A nanobody against a DUF5988 family protein from Streptomyces

The target is a DUF5988 family protein from the bacterium Streptomyces, and the sequence used here may be one domain of it. The family's function is not known.

Target sequence: MSVKEVSVLLCGGPLEGAPESERLVRVSDPQQTFKLFKGNRYEHFLPSSESRVVSGQEVPVFLWSHRTFVAE

The site considered here combines strands and loops of the target. Its strand residues are V6, L46, P47, S51, E58, V59, P60, L63, W64, S65 and H66; its loop residues are S2, K4, D29, P30, Q31, Q32, T33, S48 and S49. Greasy side chains such as L46, V59 and L63 therefore lie among small polar ones, with a few charges nearby.

The binder is a nanobody, a single antibody domain that reaches its target mainly through three loops, CDR1, CDR2 and CDR3. Numbering runs sequentially along each chain.

Starting binder sequence: QVQLQESGGGLVQPGGSLRLSCAASGDISNIALNGWYRQAPGHQRELVAVKFASGLAYYTESVKGRFTISRDNARKMVYLQMNSLKPEDTAVYYCNARKLIRSGGYLELKNYWGQGTQVTVSS

Predicted structure:
């Protein structure tokens, strides 16, 4: 259901200082935590009250919360 | 603590309209999203619409163009305007709020749910 996807901007944590292109992702359910997979861990980003304009479009900001590790 | 109470449900004919209301009480600071979900008998609860604190809105495909979520922060109200109702929209509708809190050294989202209001679309 690709037409339901929402672009969001990830901010904070391991993405501090990363290019905007690496922080812009599409999510299928904007009320759920977004989990960014990094091989041995997930970085968790939460919906927030903030938004940013990215390339002329306002997108919600998701804020880094914590990480969890994949079991061996 | 946030308490949510829905109202405005009822019986309506196909093609009709209803407006659901969600009254919030308690500490509504740092609510990041408000949402409407619905659950029909024998089905899982599904997302219908969400409104970010920024003003952005998202709708599940089956209701896009027919339903509108809105928020009145001054009155602590969230609304769902439902137009062109179909029998498939029959469900219990729940309002939801997700609040950012600090817990255990990191940010966390806390969910708050209303009790639900029945919407029945039938001839």
């Amino acid at each position: 259901m690709s037409v339901k996807e929402v672009s969001v901007l990830l901010c904070g944590g391991p993405l501090e200082g990363a290019p905007e292109s690496e922080r812009l992702v599409r999510v299928s359910d904007p009320q759920q935590t977004f989990k960014l997979f990094k091989g041995n861990r997930y970085e968790h980003f939460l919906p927030s009250s903030e938004s940013r304009v990215v390339s002329g479009q306002e997108v919600p900001v998701f804020l880094w919360s914590h990480r969890t590790f994949v079991a061996e | 603590q946030v308490q949510l109470q829905e109202s405005g449900g009822g019986l309506v004919q196909p093609g009709g309209s209803l407006r659901l209301s969600c009254a919030a009480s308690g500490d509504i600071s740092n609510i990041a999203l408000n949402g409407w979900y619905r659950q029909a008998p024998g089905h899982q609860r599904e997302l219908v619409a969400v409104k970010f604190a920024s003003g952005l809105a998202y709708y599940t495909e089956s209701v896009k163009g027919r339903f509108t979520i809105s928020r009145d922060n001054a009155r602590k109200m969230v609304y769902l305007q439902m137009n062109s109702l179909k029998p498939e929209d029959t469900a219990v509708y729940y309002c939801n709020a997700r609040k950012l809190i600090r817990s255990g050294g990191y940010l966390e989202l806390k969910n708050y749910w209303g009790q639900g209001t029945q919407v029945t679309v039938s001839s």

The structures and the outcomes below are all computed, and no experiment has checked them. For the starting binder, the model does not settle on one way of sitting on the target, so its contacts cannot be listed with any trust. Each trial changes the current lead, and its mutations are kept only if predicted affinity rises.

Trial 1 makes the mutation L33R in the binder's CDR1. Predicted affinity falls, and L33 stays. Neither version has a dependable placement, so contacts cannot explain the drop. The long, charged arginine may simply suit this position less than a compact, greasy leucine.

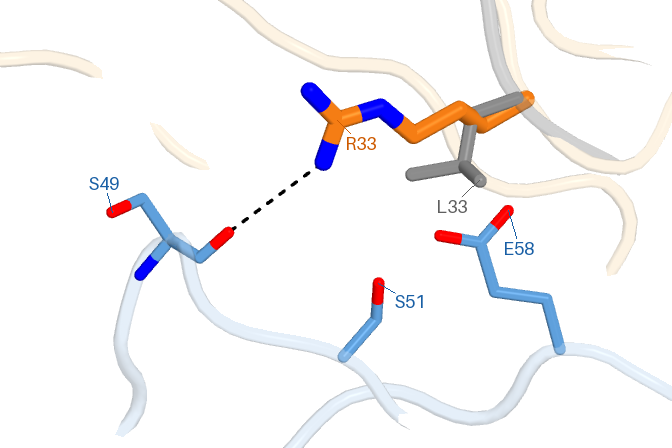
L33R in close-up, with the old binder laid onto the new pose: old side chain gray, new one orange, and the target's S49, S51 and E58 blue. Dashes in these pictures mark polar contacts in a single prediction; the discussion ignores those that don't recur across predictions.

Trial 2 turns to the neighboring CDR1 position with A32H. Predicted affinity is lower than for the current lead, so A32 is retained. The placement remains uncertain before and after. Histidine is larger and more polar than alanine, and that added polarity may be unwelcome here.

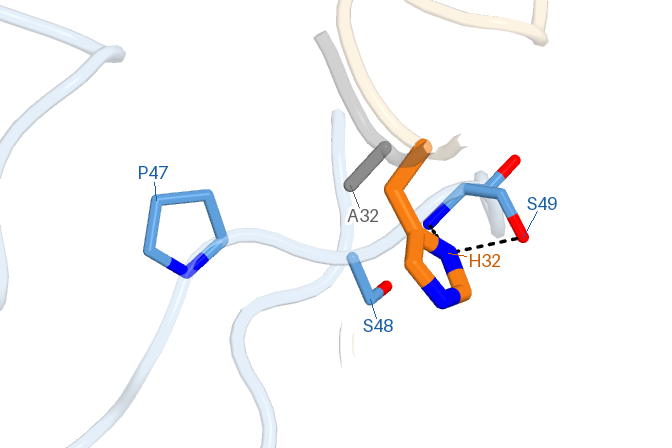
A32H in close-up, with the target's P47, S48 and S49.

Trial 3 joins a CDR2 change to a CDR3 change, F52M/L100D. Predicted affinity falls, and both mutations are dropped. No reliable contacts are available for either residue. D100 replaces a greasy side chain with a negative charge, a plausible cost, but F52M arrives with it and the two effects cannot be separated.

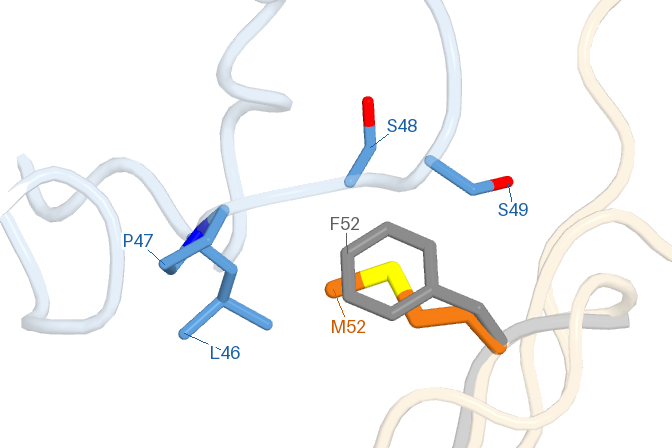
F52M in close-up, with the old binder laid onto the new pose and the target's L46, P47, S48 and S49 drawn.

Trial 4 makes S54N in CDR2. Predicted affinity hardly moves, so the current lead keeps S54. Both side chains are polar and uncharged, which may be why the swap matters so little, though the model gives no firm contacts to confirm it.

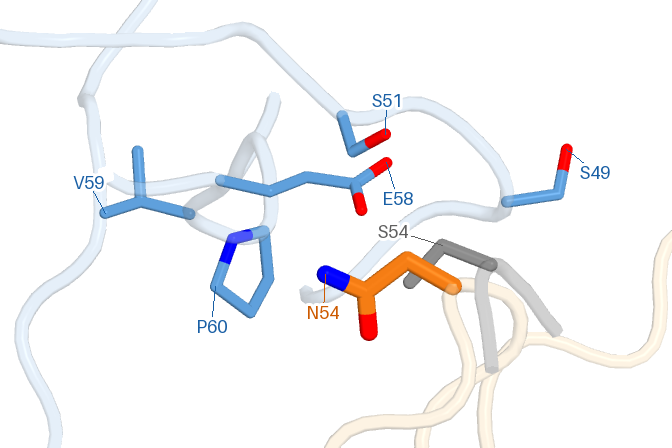
S54N in close-up, with the target's S49, S51, E58, V59 and P60.

Trial 5 combines L33I in CDR1 with L100F in CDR3, as L33I/L100F. Predicted affinity is again lower, and neither mutation is carried forward. Both new side chains are still greasy, so loss of greasiness is not the likely cause; a change of shape or size may be. The binder's position is too uncertain to say which mutation matters.

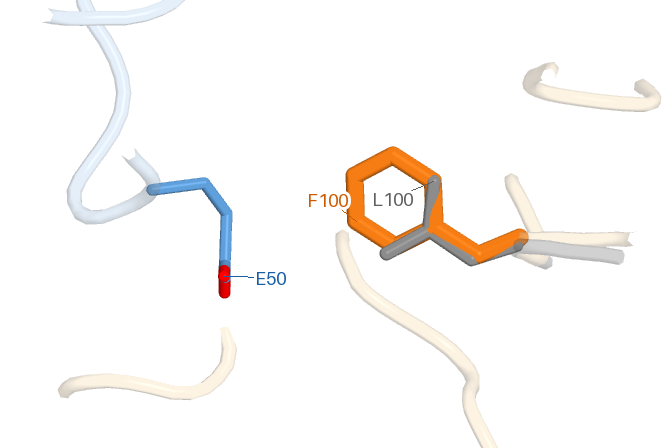
L100F in close-up, with the old binder laid onto the new pose and the target's E50 drawn.

Trial 6 makes L107S, toward the far end of CDR3. Predicted affinity falls, and L107 remains. Serine is smaller and polar, so the binder may be losing useful greasy surface, but there is no trustworthy set of contacts to show where.

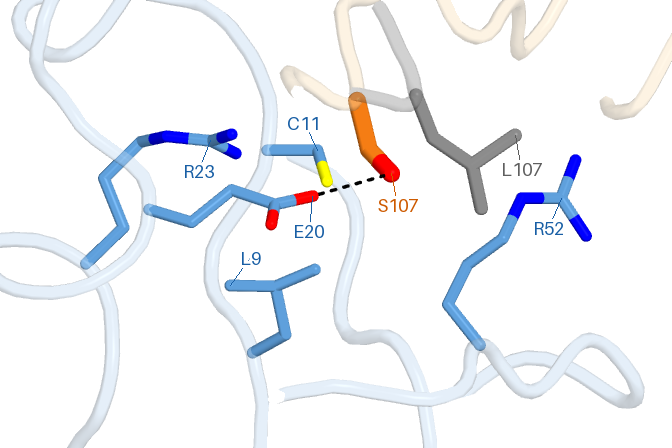
L107S in close-up, with the old binder laid onto the new pose and the target's L9, C11, E20, R23 and R52 drawn.

Trial 7 tries the same position with L107F. Predicted affinity falls here as well, and the current lead is unchanged. Phenylalanine is greasy, so greasiness alone does not seem to be enough; its bulky ring may be a poorer fit than leucine. The modelled placement is still unsettled.

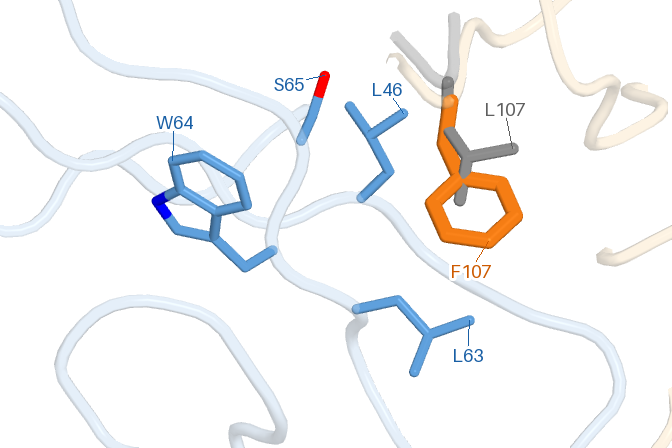
L107F in close-up, with the target's L46, L63, W64 and S65.

Trial 8 makes L109Y, also in CDR3. Predicted affinity is lower, and L109 stays. Tyrosine brings a larger, aromatic and partly polar side chain, which may be harder to accommodate. Without a settled interface, this remains a guess from chemistry.

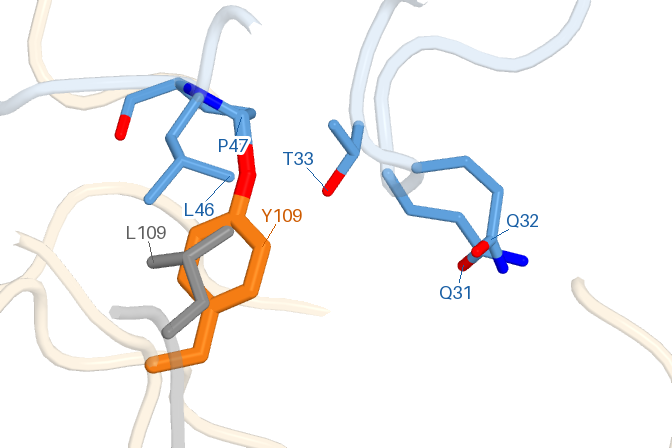
L109Y in close-up, with the target's Q31, Q32, T33, L46 and P47.

Trial 9 returns to CDR1 with L33W. Predicted affinity falls, and the current lead keeps its leucine. Tryptophan is much larger than leucine, so size is a reasonable suspect, although neither version's contacts can be relied upon.

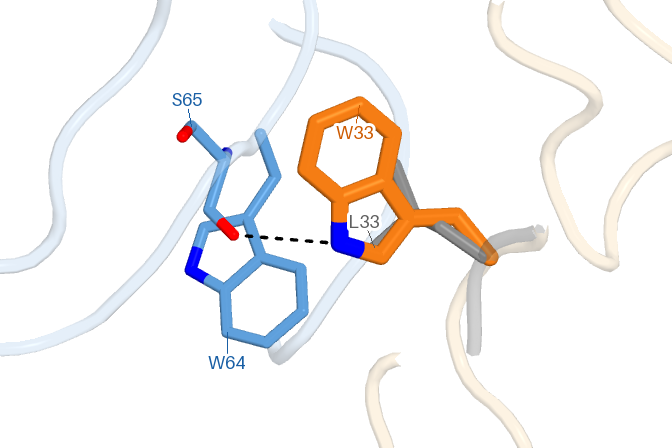
L33W in close-up, with the old binder laid onto the new pose and the target's W64 and S65 drawn.

Trial 10 makes S54D in CDR2. Predicted affinity falls, and S54 is kept. Aspartate is close in size to the asparagine of trial 4, which left the prediction about level, so the negative charge is the likelier problem. The model offers no firm contact to test that idea.

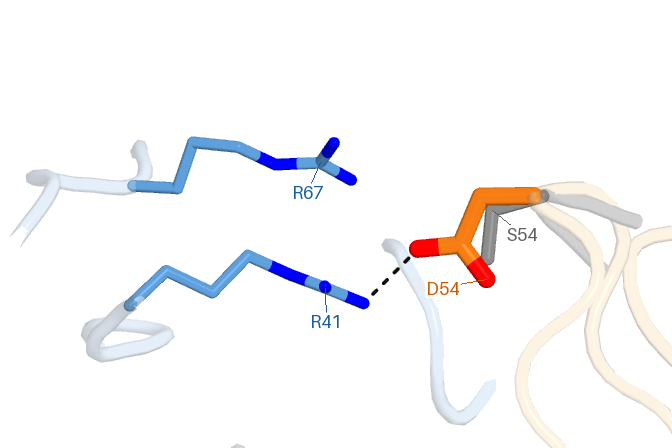
S54D in close-up, with the old binder laid onto the new pose and the target's R41 and R67 drawn.

Trial 11 pairs CDR1 and CDR3 again, as L33A/L100S. Predicted affinity is lower, and both leucines stay. Each mutation removes greasy surface, which may weaken the computed fit, but the pair does not show which loss counts, and the placement is no clearer than before.

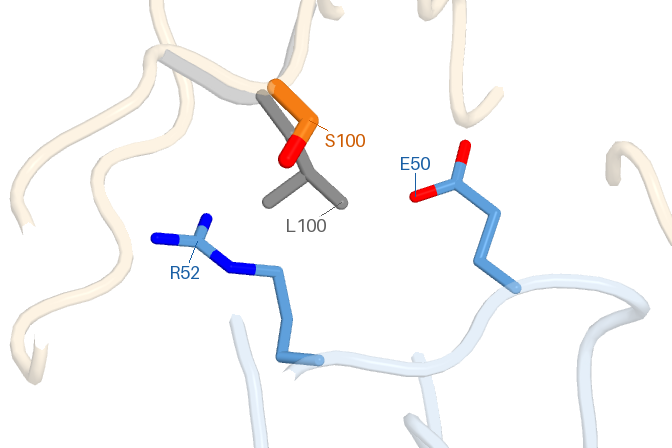
L100S in close-up, with the old binder laid onto the new pose and the target's E50 and R52 drawn.

Trial 12 makes two CDR3 changes, N96Q/L107G. Predicted affinity falls, and neither change is kept. Glycine has no side chain to offer in place of leucine's, a possible reason for the drop, yet N96Q may contribute too. Again, no dependable contacts can be compared.

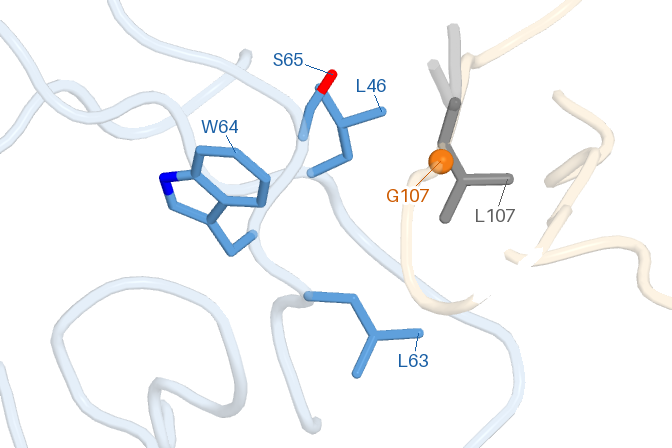
L107G in close-up, with the target's L46, L63, W64 and S65.

Trial 13 links CDR1 and CDR3 through A32V/Y106E. Predicted affinity rises by a large margin, and both mutations enter the current lead. The binder's position also becomes clear enough to read: V32 rests against the target's S48 and S49, while E106 lies against its H66. A greasy side chain slightly larger than alanine and an acid beside a histidine both look suitable, but the mutations come together, so the credit cannot be divided.

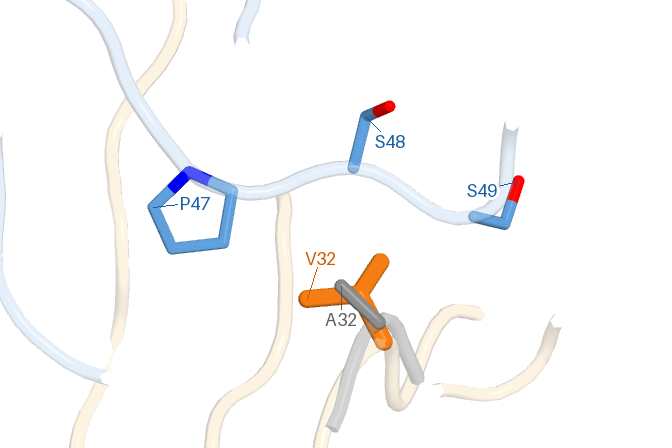
A32V in close-up, with the target's P47, S48 and S49.

Trial 14 makes two adjacent CDR2 changes, Y58V/Y59F. Predicted affinity falls sharply, and both tyrosines stay. In the current lead, Y58 packs against the target's V6 and P60, while Y59 makes only slight contact with S2 and V3. V58 instead meets V3 and V6, losing P60, and F59 keeps only a light touch on V3. Nearby, F52 loses F62, and L56 loses E58 and V59. V32 gains P47, but the binder's K64 now sits near the target's K4, where like charges repel. The smaller, non-aromatic V58 may hold this area less well, though Y59F is not tested apart.

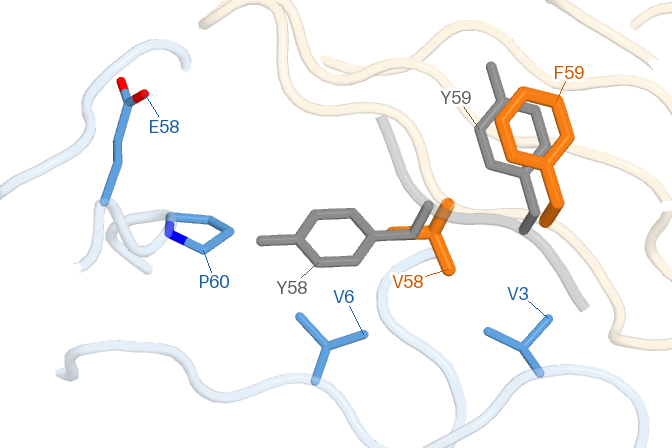
Y58V/Y59F in close-up, with the target's V3, V6, E58 and P60.

Trial 15 makes F52Y in CDR2. Predicted affinity is lower, and F52 remains in the current lead. Both side chains pack on the target's P30, P60 and F62, and Y52 even adds a hydrogen bond to the backbone of P30. Elsewhere V32 gains P47 while L47 loses V3. The extra hydroxyl may cost more in this mostly greasy setting than its hydrogen bond returns.

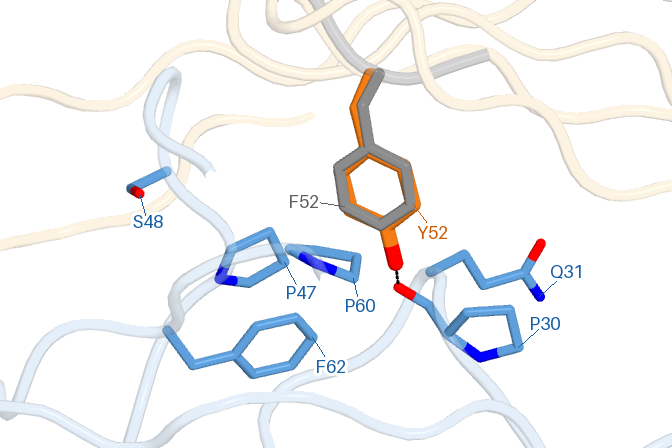
F52Y in close-up, with the target's P30, Q31, P47, S48, P60 and F62.

Trial 16 makes N111A, near the end of CDR3. Predicted affinity rises, and A111 joins the current lead. Neither side chain has a lasting contact with the target, and the only listed change is a loss: Y37 no longer hydrogen-bonds to Q31. The contacts do not explain this gain.

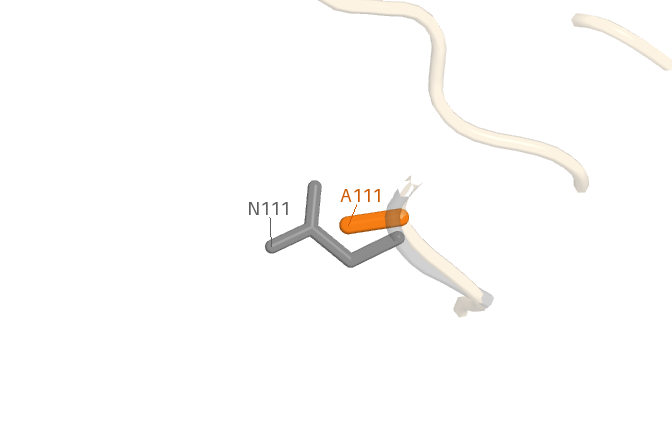
N111A in close-up, with no target residue near enough to be drawn.

Trial 17 combines CDR2 and CDR3 in L56F/L100I. Predicted affinity falls steeply, and both leucines are retained. Before the change, L56 packs on the target's E58, V59 and P60, and L100 on L46 and S48. Afterward the model can no longer place the binder dependably. Both replacements are greasy, so altered size or shape is the likelier trouble, but the pair does not reveal which mutation does the damage.

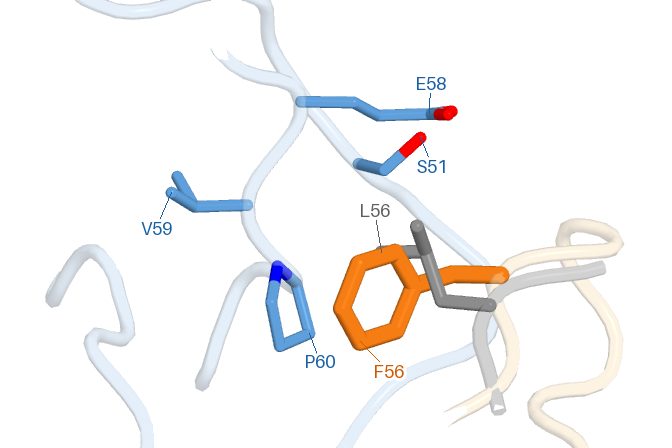
L56F in close-up, with the target's S51, E58, V59 and P60.

Trial 18 makes A57T in CDR2. Predicted affinity rises, and T57 is carried forward. A57 only grazes the target's M1, and T57 has no steady contact at all. Elsewhere, Y37 gains a hydrogen bond to D29 and N96 gains one to Q31, while F52 loses F62, Y58 loses V3, and Y59 loses a backbone hydrogen bond with M1. With gains and losses mixed, the contacts give no clear reason for the improvement.

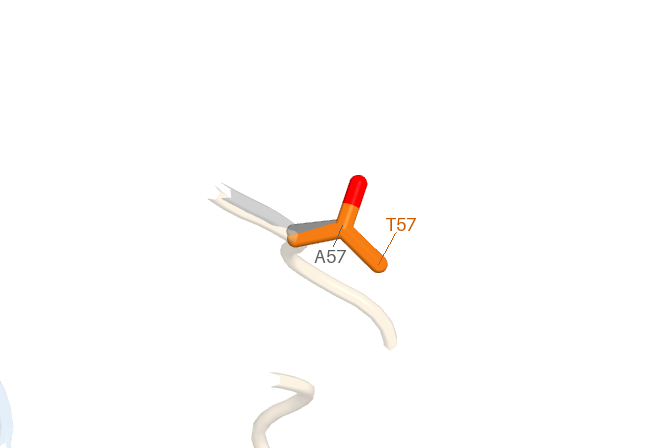
A57T in close-up, with no target residue near enough to be drawn.

The overall best is therefore the design carrying A32V, Y106E, N111A and A57T, with predicted affinity far higher than the start's and a confidently modelled interface.

Final binder sequence: QVQLQESGGGLVQPGGSLRLSCAASGDISNIVLNGWYRQAPGHQRELVAVKFASGLTYYTESVKGRFTISRDNARKMVYLQMNSLKPEDTAVYYCNARKLIRSGGELELKAYWGQGTQVTVSS

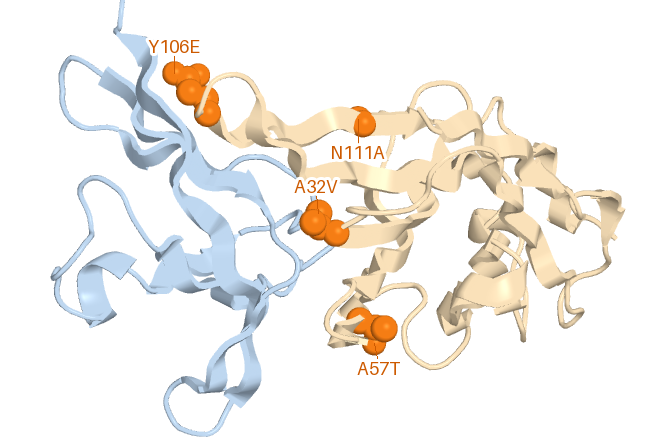
The whole final complex, with the target pale blue, the binder pale orange, and the side chains that differ from the start shown as orange spheres.

What does this target want from a binder? The predictions favor greasy side chains of particular sizes, supported by a few polar contacts. In CDR1, they favor leucine at 33, against the target's Q31 and P47; arginine and tryptophan each lower the prediction alone, while isoleucine and alanine do so only in pairs. Valine at 32 suits S48 and S49, whereas histidine does not fare well.

In CDR2, F52 packs on P30 and P60, and tyrosine is a poorer choice. L56 covers E58, V59 and P60, while Y58 covers V6 and P60; changes at both positions accompany large drops, but always with a partner mutation. Position 54 tolerates asparagine, but a negative charge there is best avoided.

In CDR3, L107 meets L63 and S65 and adds a backbone hydrogen bond to S65. Serine and phenylalanine are both less favored, so neither a small polar side chain nor a bulky ring is a good substitute. L109, against L46 and P47, is preferred to tyrosine. L100 packs on L46 and S48, and all its replacements coincide with losses, though never alone. E106 sits well beside H66, but its benefit is not separated from that of V32.

Polar contacts gather around Q31: R98 and N96 hydrogen-bond to it, and Y37 bonds to neighboring D29 and Q32. R98 and Y37 are never varied, so only their modelled contacts speak for them. Finally, A111 and T57 are favored without steady contacts of their own, a reminder that a helpful mutation need not touch the target, and that its reason may stay unknown.